Mutating a nanobody against an IDEAL domain-containing protein

The target was an IDEAL domain-containing protein from Bacillales, possibly a single domain of it: MAGSTYENELFEKLKMIRQGYRAPRQVLQSLYARMMLEYSVYEFTKARFERLIDKALDDKDEDAFHTLTSQYNDWIVKYQSGNTISEHGYELECNFEAVKPPISS

The starting nanobody, numbered sequentially along its chain, was: QVQLQESGGGLVQAGGSLRLSCTTSGFTVNEAALSWFRQAPGEEREFVGAIRPGTDITYYADSVKGRFTISRDNAKNTFYLQMNSLKTEDTAVYYCAALLTPRSTYELYEYWGQGTQVTVSS

Predicted structure:
């Protein structure tokens, strides 16, 4: 699902790094793992917010709903411009919410 | 607050086995991605393996695949690295690192242990 789409985009970016910088296979494995772990933590946190907000709605808990939605909105903003990691001198940026193909020029 | 402490390192003969522990505090172990890294003197830090938050999905470097296994014990707030069929090239300081979003800040943080030495003799 969303992880599958993200993983495909990650593979394409790693292929470009391998091709352009001739990065060792060991470094590519580390970059792949790190980006997949960051994505997994992001997805886990997002799912937790969504479950708590749904529960607040089901319980008609107005205070919890407003608190949780405010926290969720603040948290999601941190990922709108993407997330960048640096490993062994290589930098990689991926957007967790919208993995879009690069715009052709 | 968040703390990680590796233990279980030591001297072992090639072909032997060793289990490392990464004892944690300050977070729920199921909410963190946990990675093991190693570094030999004069070398760059090397990825060994990792486990995703909330699942048993793991990743391993080719150099250790089939020999090393990562697991966690939620009741003990501990992650493990089981190392079998050890080779002299496995000699390194081993680190655990946790990646999580603490509920107090809602920011992604990476936390590291102090490391434990593993020495594999021929």
């Amino acid at each position: 699902m969303a992880g599958s789409t993200y993983e495909n985009e990650l593979f394409e970016k790693l292929k470009m790094i391998r091709q352009g910088y001739r990065a060792p296979r060991q470094v590519l494995q580390s970059l792949y793992a790190r980006m997949m772990l960051e994505y997994s933590v992001y997805e886990f946190t997002k799912a937790r917010f969504e479950r708590l907000i749904d529960k607040a709605l089901d319980d008609k808990d107005e205070d919890a709903f407003h608190t949780l939605t405010s926290q969720y909105n603040d948290w999601i903003v941190k990922y709108q411009s993407g997330n960048t990691i640096s490993e062994h001198g290589y930098e990689l940026e991926c957007n967790f919410e919208a993995v879009k193909p690069p715009i052709s020029s | 607050q968040v703390q990680l402490q590796e233990s279980g390192g030591g001297l072992v003969q090639a072909g032997g086995s060793l289990r490392l522990s990464c004892t944690t505090s300050g977070f729920t172990v199921n909410e963190a991605a946990l990675s093991w890294f190693r570094q030999a003197p004069g070398e760059e830090r090397e990825f060994v393996g990792a486990i995703r938050p909330g699942t048993d999905i793991t990743y391993y470097a080719d150099s250790v695949k089939g020999r090393f296994t990562i697991s966690r014990d939620n009741a003990k707030n501990t992650f493990y690295l089981q190392m079998n069929s050890l080779k002299t090239e496995d000699t390194a300081v081993y680190y655990c690192a946790a990646l999580l979003t603490p509920r107090s800040t809602y920011e992604l943080y990476e936390y590291w242990g102090q490391g434990t030495q593993v020495t594999v003799s021929s």

All structures and binding outcomes here were predicted from models of the complex rather than measured.

In the first trial, Glu31Tyr was predicted to weaken binding. The CDR1 glutamate had rested against target Phe44. Tyrosine kept that contact and reached target Arg48, but binder Arg103 stopped packing against that arginine. An acidic side chain may suit this neighborhood better. The starting design remained the template, the best design so far on which each mutation was made.

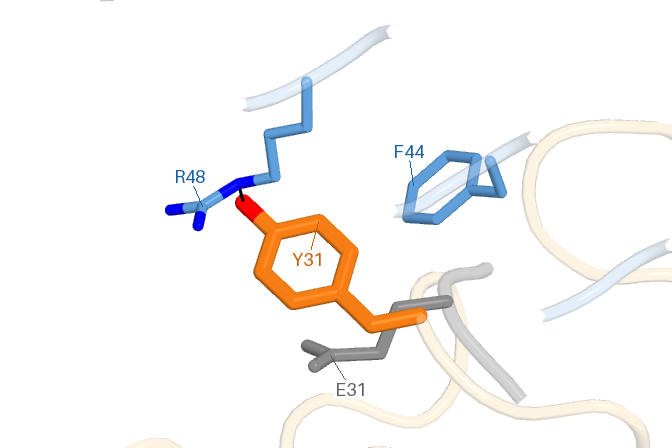
Glu31Tyr beside target Phe44 and Arg48, with the old side chain gray, the new one orange and target residues blue. Here and below, any dashes link polar atoms that lie close in one sampled model; the discussion ignores those that don't recur across predictions.

Glu110Asp also gave weaker predicted binding. The CDR3 glutamate had formed a salt bridge with target Arg34. Aspartate has the same charge but is one methylene shorter, so reach may have mattered, although the variant's modeled position was too uncertain to confirm this.

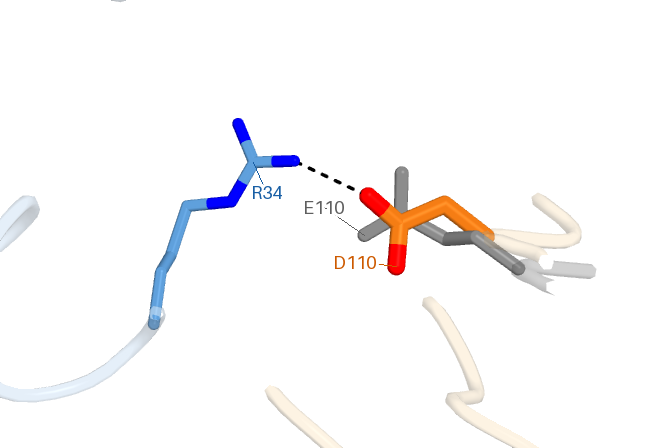
Glu110Asp with target Arg34.

With Arg52His, in CDR2, predicted binding was weaker. Arginine had both packed against target Ser40 and hydrogen bonded to it. Histidine retained only the packing, and binder Tyr59 lost touch with target Met36 and Leu37. The shorter, stiffer side chain probably could not offer the same hydrogen bond.

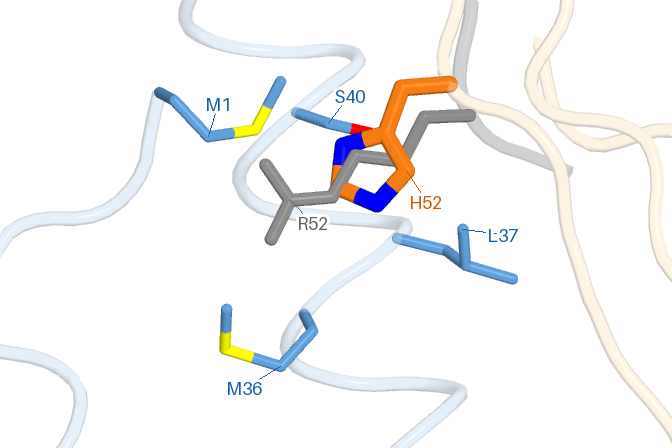
Arg52His with target Met36, Leu37 and Ser40.

Tyr106Phe left predicted binding about the same and was not kept. This CDR3 tyrosine had lain against target Phe49, Gln71 and Trp75, with a hydrogen bond to Gln71 and a backbone hydrogen bond to target Lys78. Phenylalanine preserved just the packing with Phe49 and Trp75, suggesting that the ring mattered more than the hydroxyl.

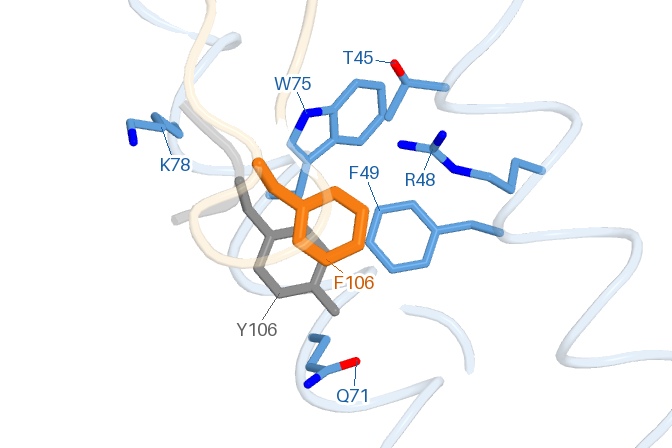
Tyr106Phe among target Phe49, Gln71, Trp75 and Lys78.

Tyr59Arg was predicted to weaken binding. In CDR2, the tyrosine had covered target Tyr32, Met36 and Leu37, whereas arginine only grazed Tyr32. Binder Asp62 also lost its packing against target Gln29. A flexible, charged side chain was probably a poor cover for this largely hydrophobic patch.

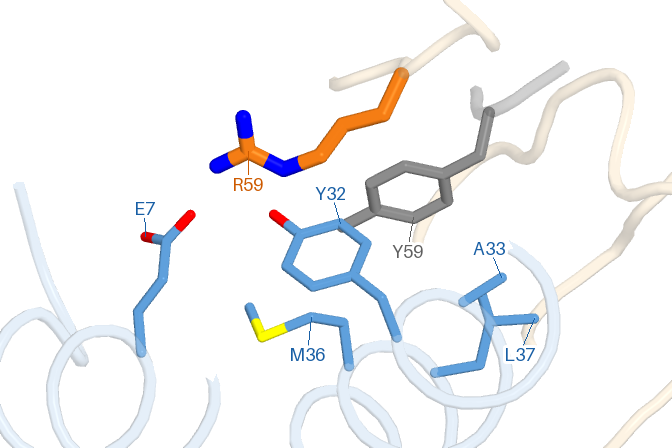
Tyr59Arg with target Tyr32, Met36 and Leu37.

Tyr59Lys likewise weakened predicted binding. Lysine leaned on target Tyr32 but missed Met36 and Leu37, and binder Asp62 lost its packing and backbone hydrogen bond with target Gln29. A new salt bridge from binder Arg45 to target Glu87 did not compensate. Both replacements pointed to the value of a broad ring here.

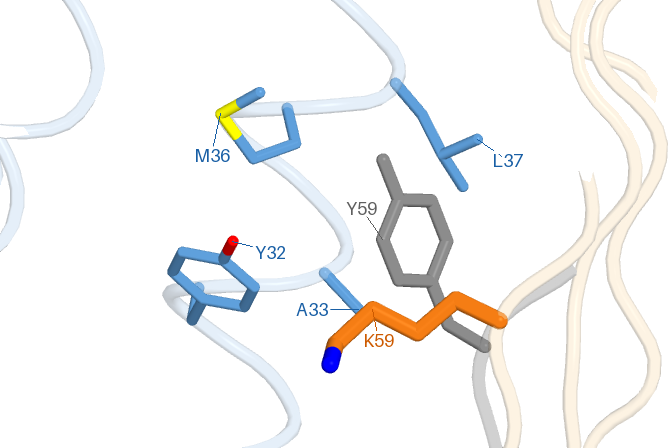
Tyr59Lys with target Tyr32, Ala33, Met36 and Leu37.

After Leu108Tyr, predicted binding was far weaker. The CDR3 leucine had sat against target Glu38 and Val41. Tyrosine may have been too bulky for that space, but the variant could not be placed reliably, leaving its contacts unknown.

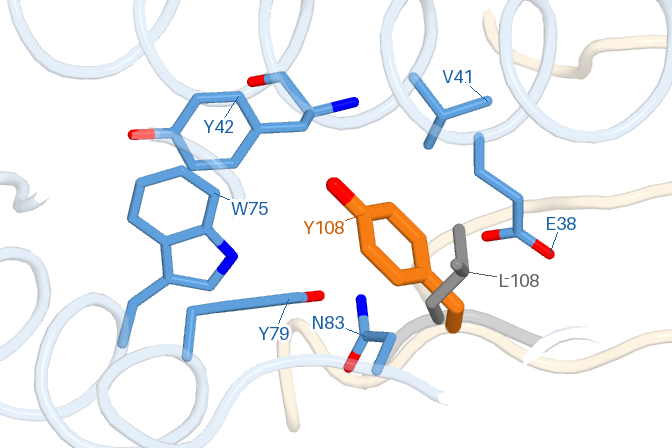
Leu108Tyr near target Glu38, Val41, Trp75 and Tyr79.

Ser35Gly, in CDR1, was predicted to weaken binding. Serine had just brushed target Leu37, and glycine made no consistent contact. Elsewhere, binder Glu46 lost its hydrogen bond to target Gln26, binder Asp62 its backbone hydrogen bond to target Gln29, and binder Glu107 its packing against target Lys78. Removing the side chain may have loosened the binding face.

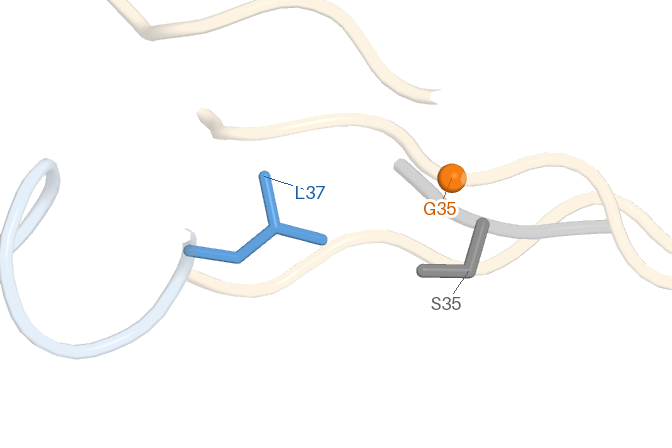
Ser35Gly with target Leu37.

Tyr106Trp was predicted to strengthen binding, and this variant became the template. Tryptophan maintained the packing with target Phe49 and Gln71 and the hydrogen bonds to target Gln71 and Lys78. It gave up target Trp75 but spread onto Thr45, Arg48 and Leu52, while binder Glu107 ceased to pack against Lys78. The larger ring system probably filled the space between the target's helices more completely, consistent with the earlier hint that aromatic surface mattered here.

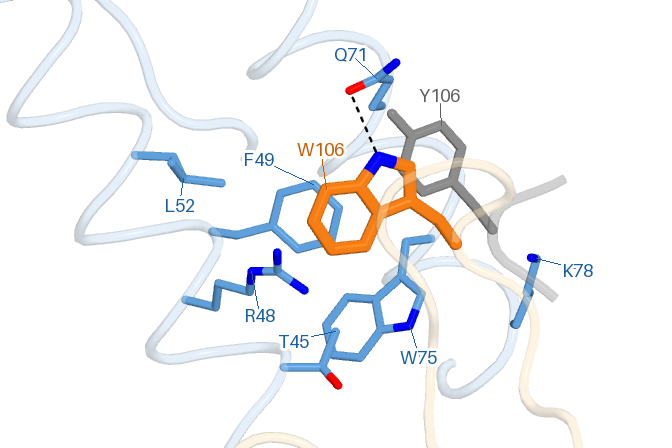
Tyr106Trp among target Thr45, Arg48, Phe49, Leu52 and Gln71.

Predicted binding was essentially unchanged by Leu99Ile, so the template kept its CDR3 leucine. Both isomers contacted target Leu37, Glu38 and Val41, and the site seemed to accept either shape. Binder Phe37 gained packing with target Arg34, and binder Thr101 and Leu108 gained hydrogen bonds to target Thr45 and Tyr79, respectively. Binder Trp106 lost its backbone hydrogen bond to target Lys78.

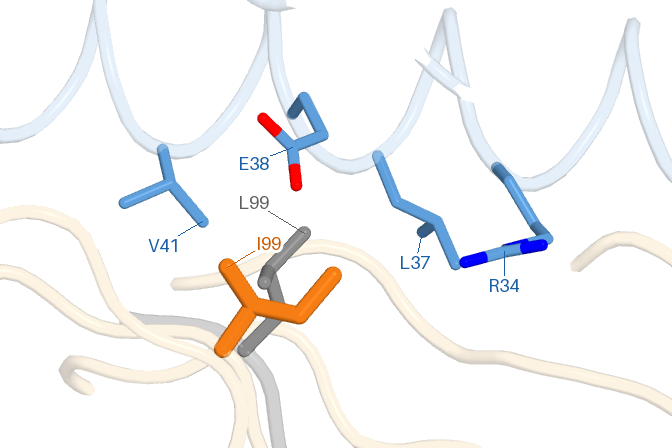
Leu99Ile with target Arg34, Leu37, Glu38 and Val41.

Pro53Trp made predicted binding much weaker. The compact CDR2 proline had nestled against target Ser40, Val41 and Phe44. No dependable arrangement emerged for the variant. Tryptophan might have crowded the helix, or the loop might have needed proline's rigidity.

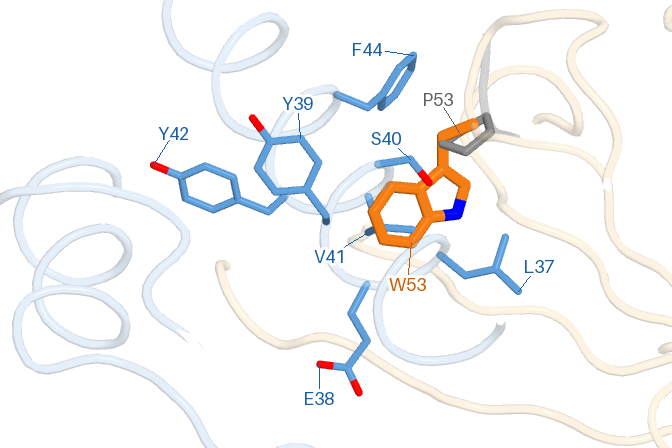
Pro53Trp laid onto the earlier design's pose, near target Ser40, Val41 and Phe44.

Ser35Ile strengthened predicted binding and joined Tyr106Trp in the template. Where serine had scarcely reached target Leu37, isoleucine packed against it. Binder Glu107 and Leu108 gained hydrogen bonds to target Tyr79, and Leu108 also packed against that ring. Hydrogen bonds from binder Glu44 to target His88 and from binder Trp106 to target Lys78 disappeared. Taken with the glycine result, this suggested a gap beside Leu37 that a hydrophobic side chain could usefully fill.

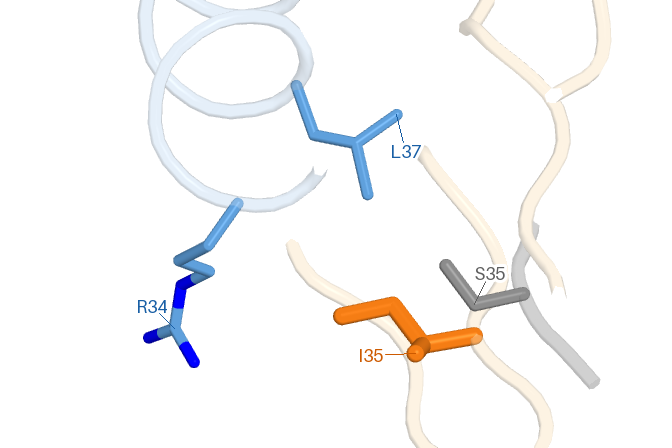
Ser35Ile with target Arg34 and Leu37.

Asp56Gly made no appreciable difference to predicted binding and was not carried forward. Neither residue held a steady contact with the target, which probably explains the tolerance at this CDR2 position.

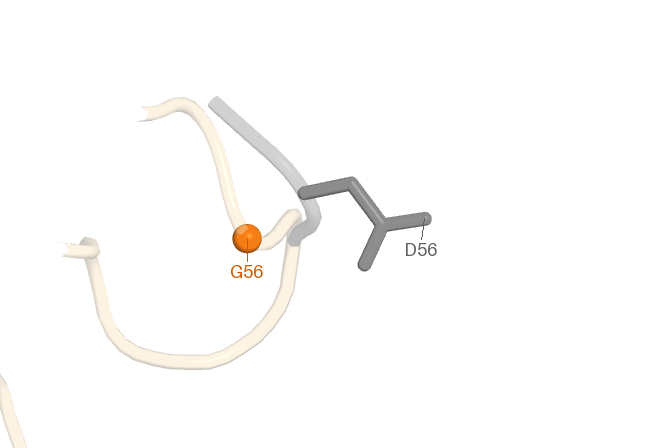
Asp56Gly, with no target residue close enough to be drawn.

Glu31Leu was predicted to weaken binding greatly. In this template, the glutamate both touched target Phe44 and formed a salt bridge with target Arg48. Leucine cannot supply that charge pairing, a plausible cause, although the modeled complex was too doubtful to show its contacts.

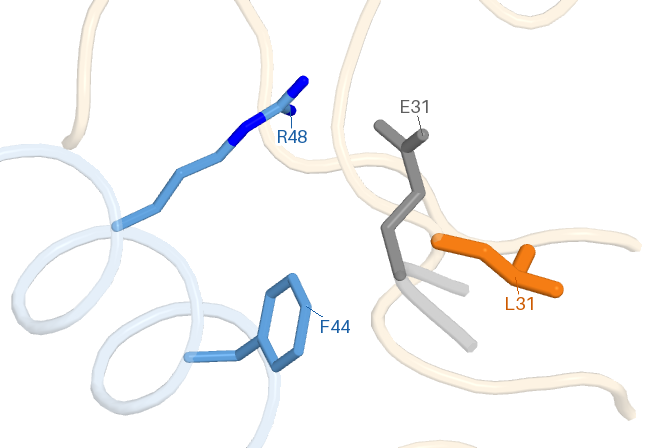
Glu31Leu laid onto the earlier design's pose, with target Phe44 and Arg48.

With Thr101Leu, predicted binding was far weaker. The CDR3 threonine had packed against target Thr45. The leucine variant had no trustworthy placement, so the contacts did not explain the loss.

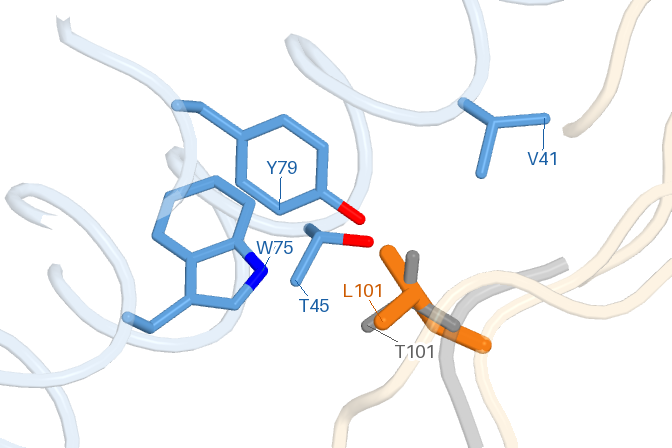
Thr101Leu near target Val41, Thr45, Trp75 and Tyr79.

Thr101Tyr gave stronger predicted binding and was added to the template. Tyrosine held on to target Thr45 and extended to Val41, Trp75 and Tyr79. In exchange, binder Leu99 lost contact with target Leu37, and binder Leu108 with target Val41. Binder Arg103 stopped packing against target Arg48, and their like charges now lay close. Since leucine had fared so poorly, added bulk alone was an unlikely explanation. A long, flat ring probably suited the target's aromatic residues.

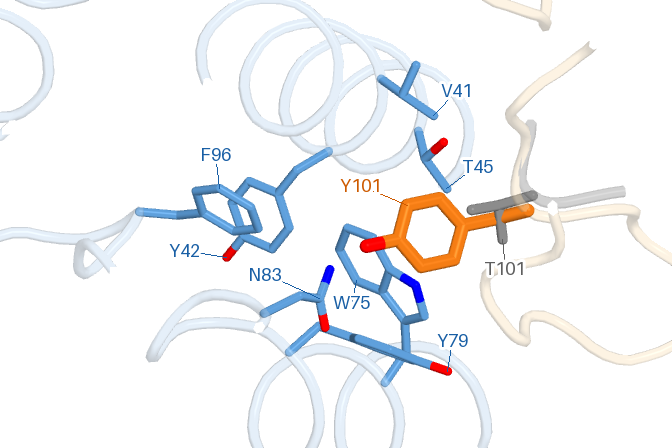
Thr101Tyr among target Val41, Thr45, Trp75 and Tyr79.

Leu108Thr was predicted to weaken binding. Leucine had by now settled against target Tyr79, with a backbone hydrogen bond to it. Threonine merely skimmed target Arg34, and the nanobody shifted. Binder Leu99 regained target Leu37, but both it and binder Tyr101 left target Val41. Binder Arg103 moved from target Arg48 into a salt bridge with target Glu38, near the like charge of Arg34. The smaller, polar residue apparently could not hold CDR3 in place.

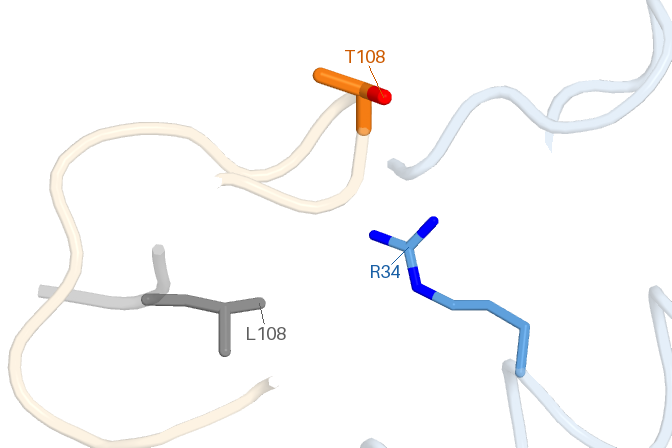
Leu108Thr with target Arg34, the old binder laid onto the new pose.

Glu31Leu, repeated on the template that now carried Tyr101, again made predicted binding far weaker. Glutamate's packing with target Phe44 and salt bridge to target Arg48 gave way to no lasting contact, and binder Leu108 lost its packing against target Tyr79. This supported the inference that the position favored a negative charge.

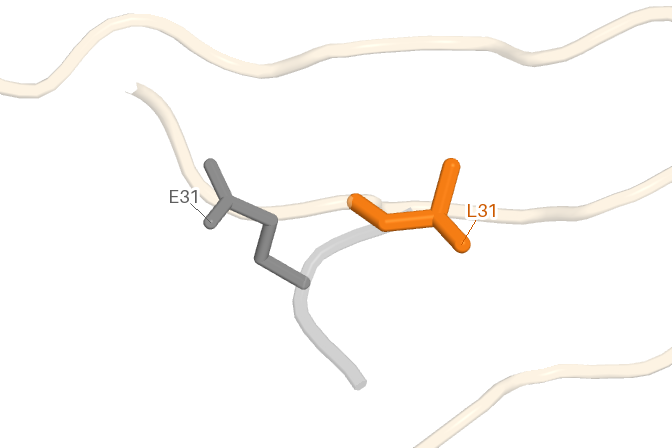
Glu31Leu, the old binder laid onto the new pose, with no target residue close enough to be drawn.

Leu108Glu was predicted to weaken binding sharply. Glutamate lost leucine's packing and backbone hydrogen bond with target Tyr79 and sat near the negative charge of target Glu38. Binder Leu99 came away from target Glu38 and Val41, and the salt bridge from binder Glu107 to target Lys78 broke. Binder Tyr101 gained a hydrogen bond to Tyr79 and binder Arg103 packed against target Arg48, but repulsion and lost packing probably outweighed these.

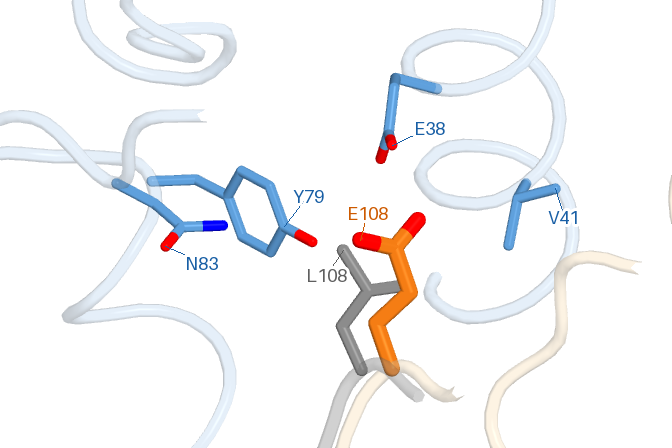
Leu108Glu with target Glu38, Val41, Tyr79 and Asn83.

The best design overall was Ser35Ile + Thr101Tyr + Tyr106Trp, with a confidently modeled interface and far stronger predicted binding than the start. Its sequence was: QVQLQESGGGLVQAGGSLRLSCTTSGFTVNEAALIWFRQAPGEEREFVGAIRPGTDITYYADSVKGRFTISRDNAKNTFYLQMNSLKTEDTAVYYCAALLYPRSTWELYEYWGQGTQVTVSS

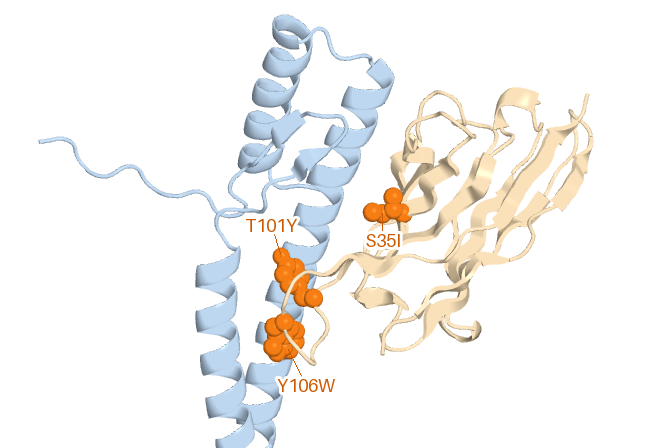
The whole final complex, with the target pale blue, the binder pale orange and the side chains from Ser35Ile + Thr101Tyr + Tyr106Trp as orange spheres.

Against this target, the predictions favored well-fitted hydrophobic and aromatic side chains along the helices. These were binder Ile35 on target Leu37, binder Tyr101 against target Val41, Thr45, Trp75 and Tyr79, and binder Trp106 among target Thr45, Arg48, Phe49, Leu52 and Gln71. They also favored keeping the binder's ring at Tyr59, its compact Pro53 and its Leu108, while position 99 accepted leucine or isoleucine. Around that packing, the preferred polar partners were binder Glu31 for target Arg48, binder Glu110 for target Arg34, and binder Arg52 beside target Ser40.

In the binder, the predictions disfavored uncharged, hydrophobic replacements at 31, glycine at 35, shorter side chains at 52 and 110, positive charge at 59 and leucine at 101. They also went against large rings at 53 and 108, and against a small polar or acidic residue at 108, where a negative charge faced target Glu38.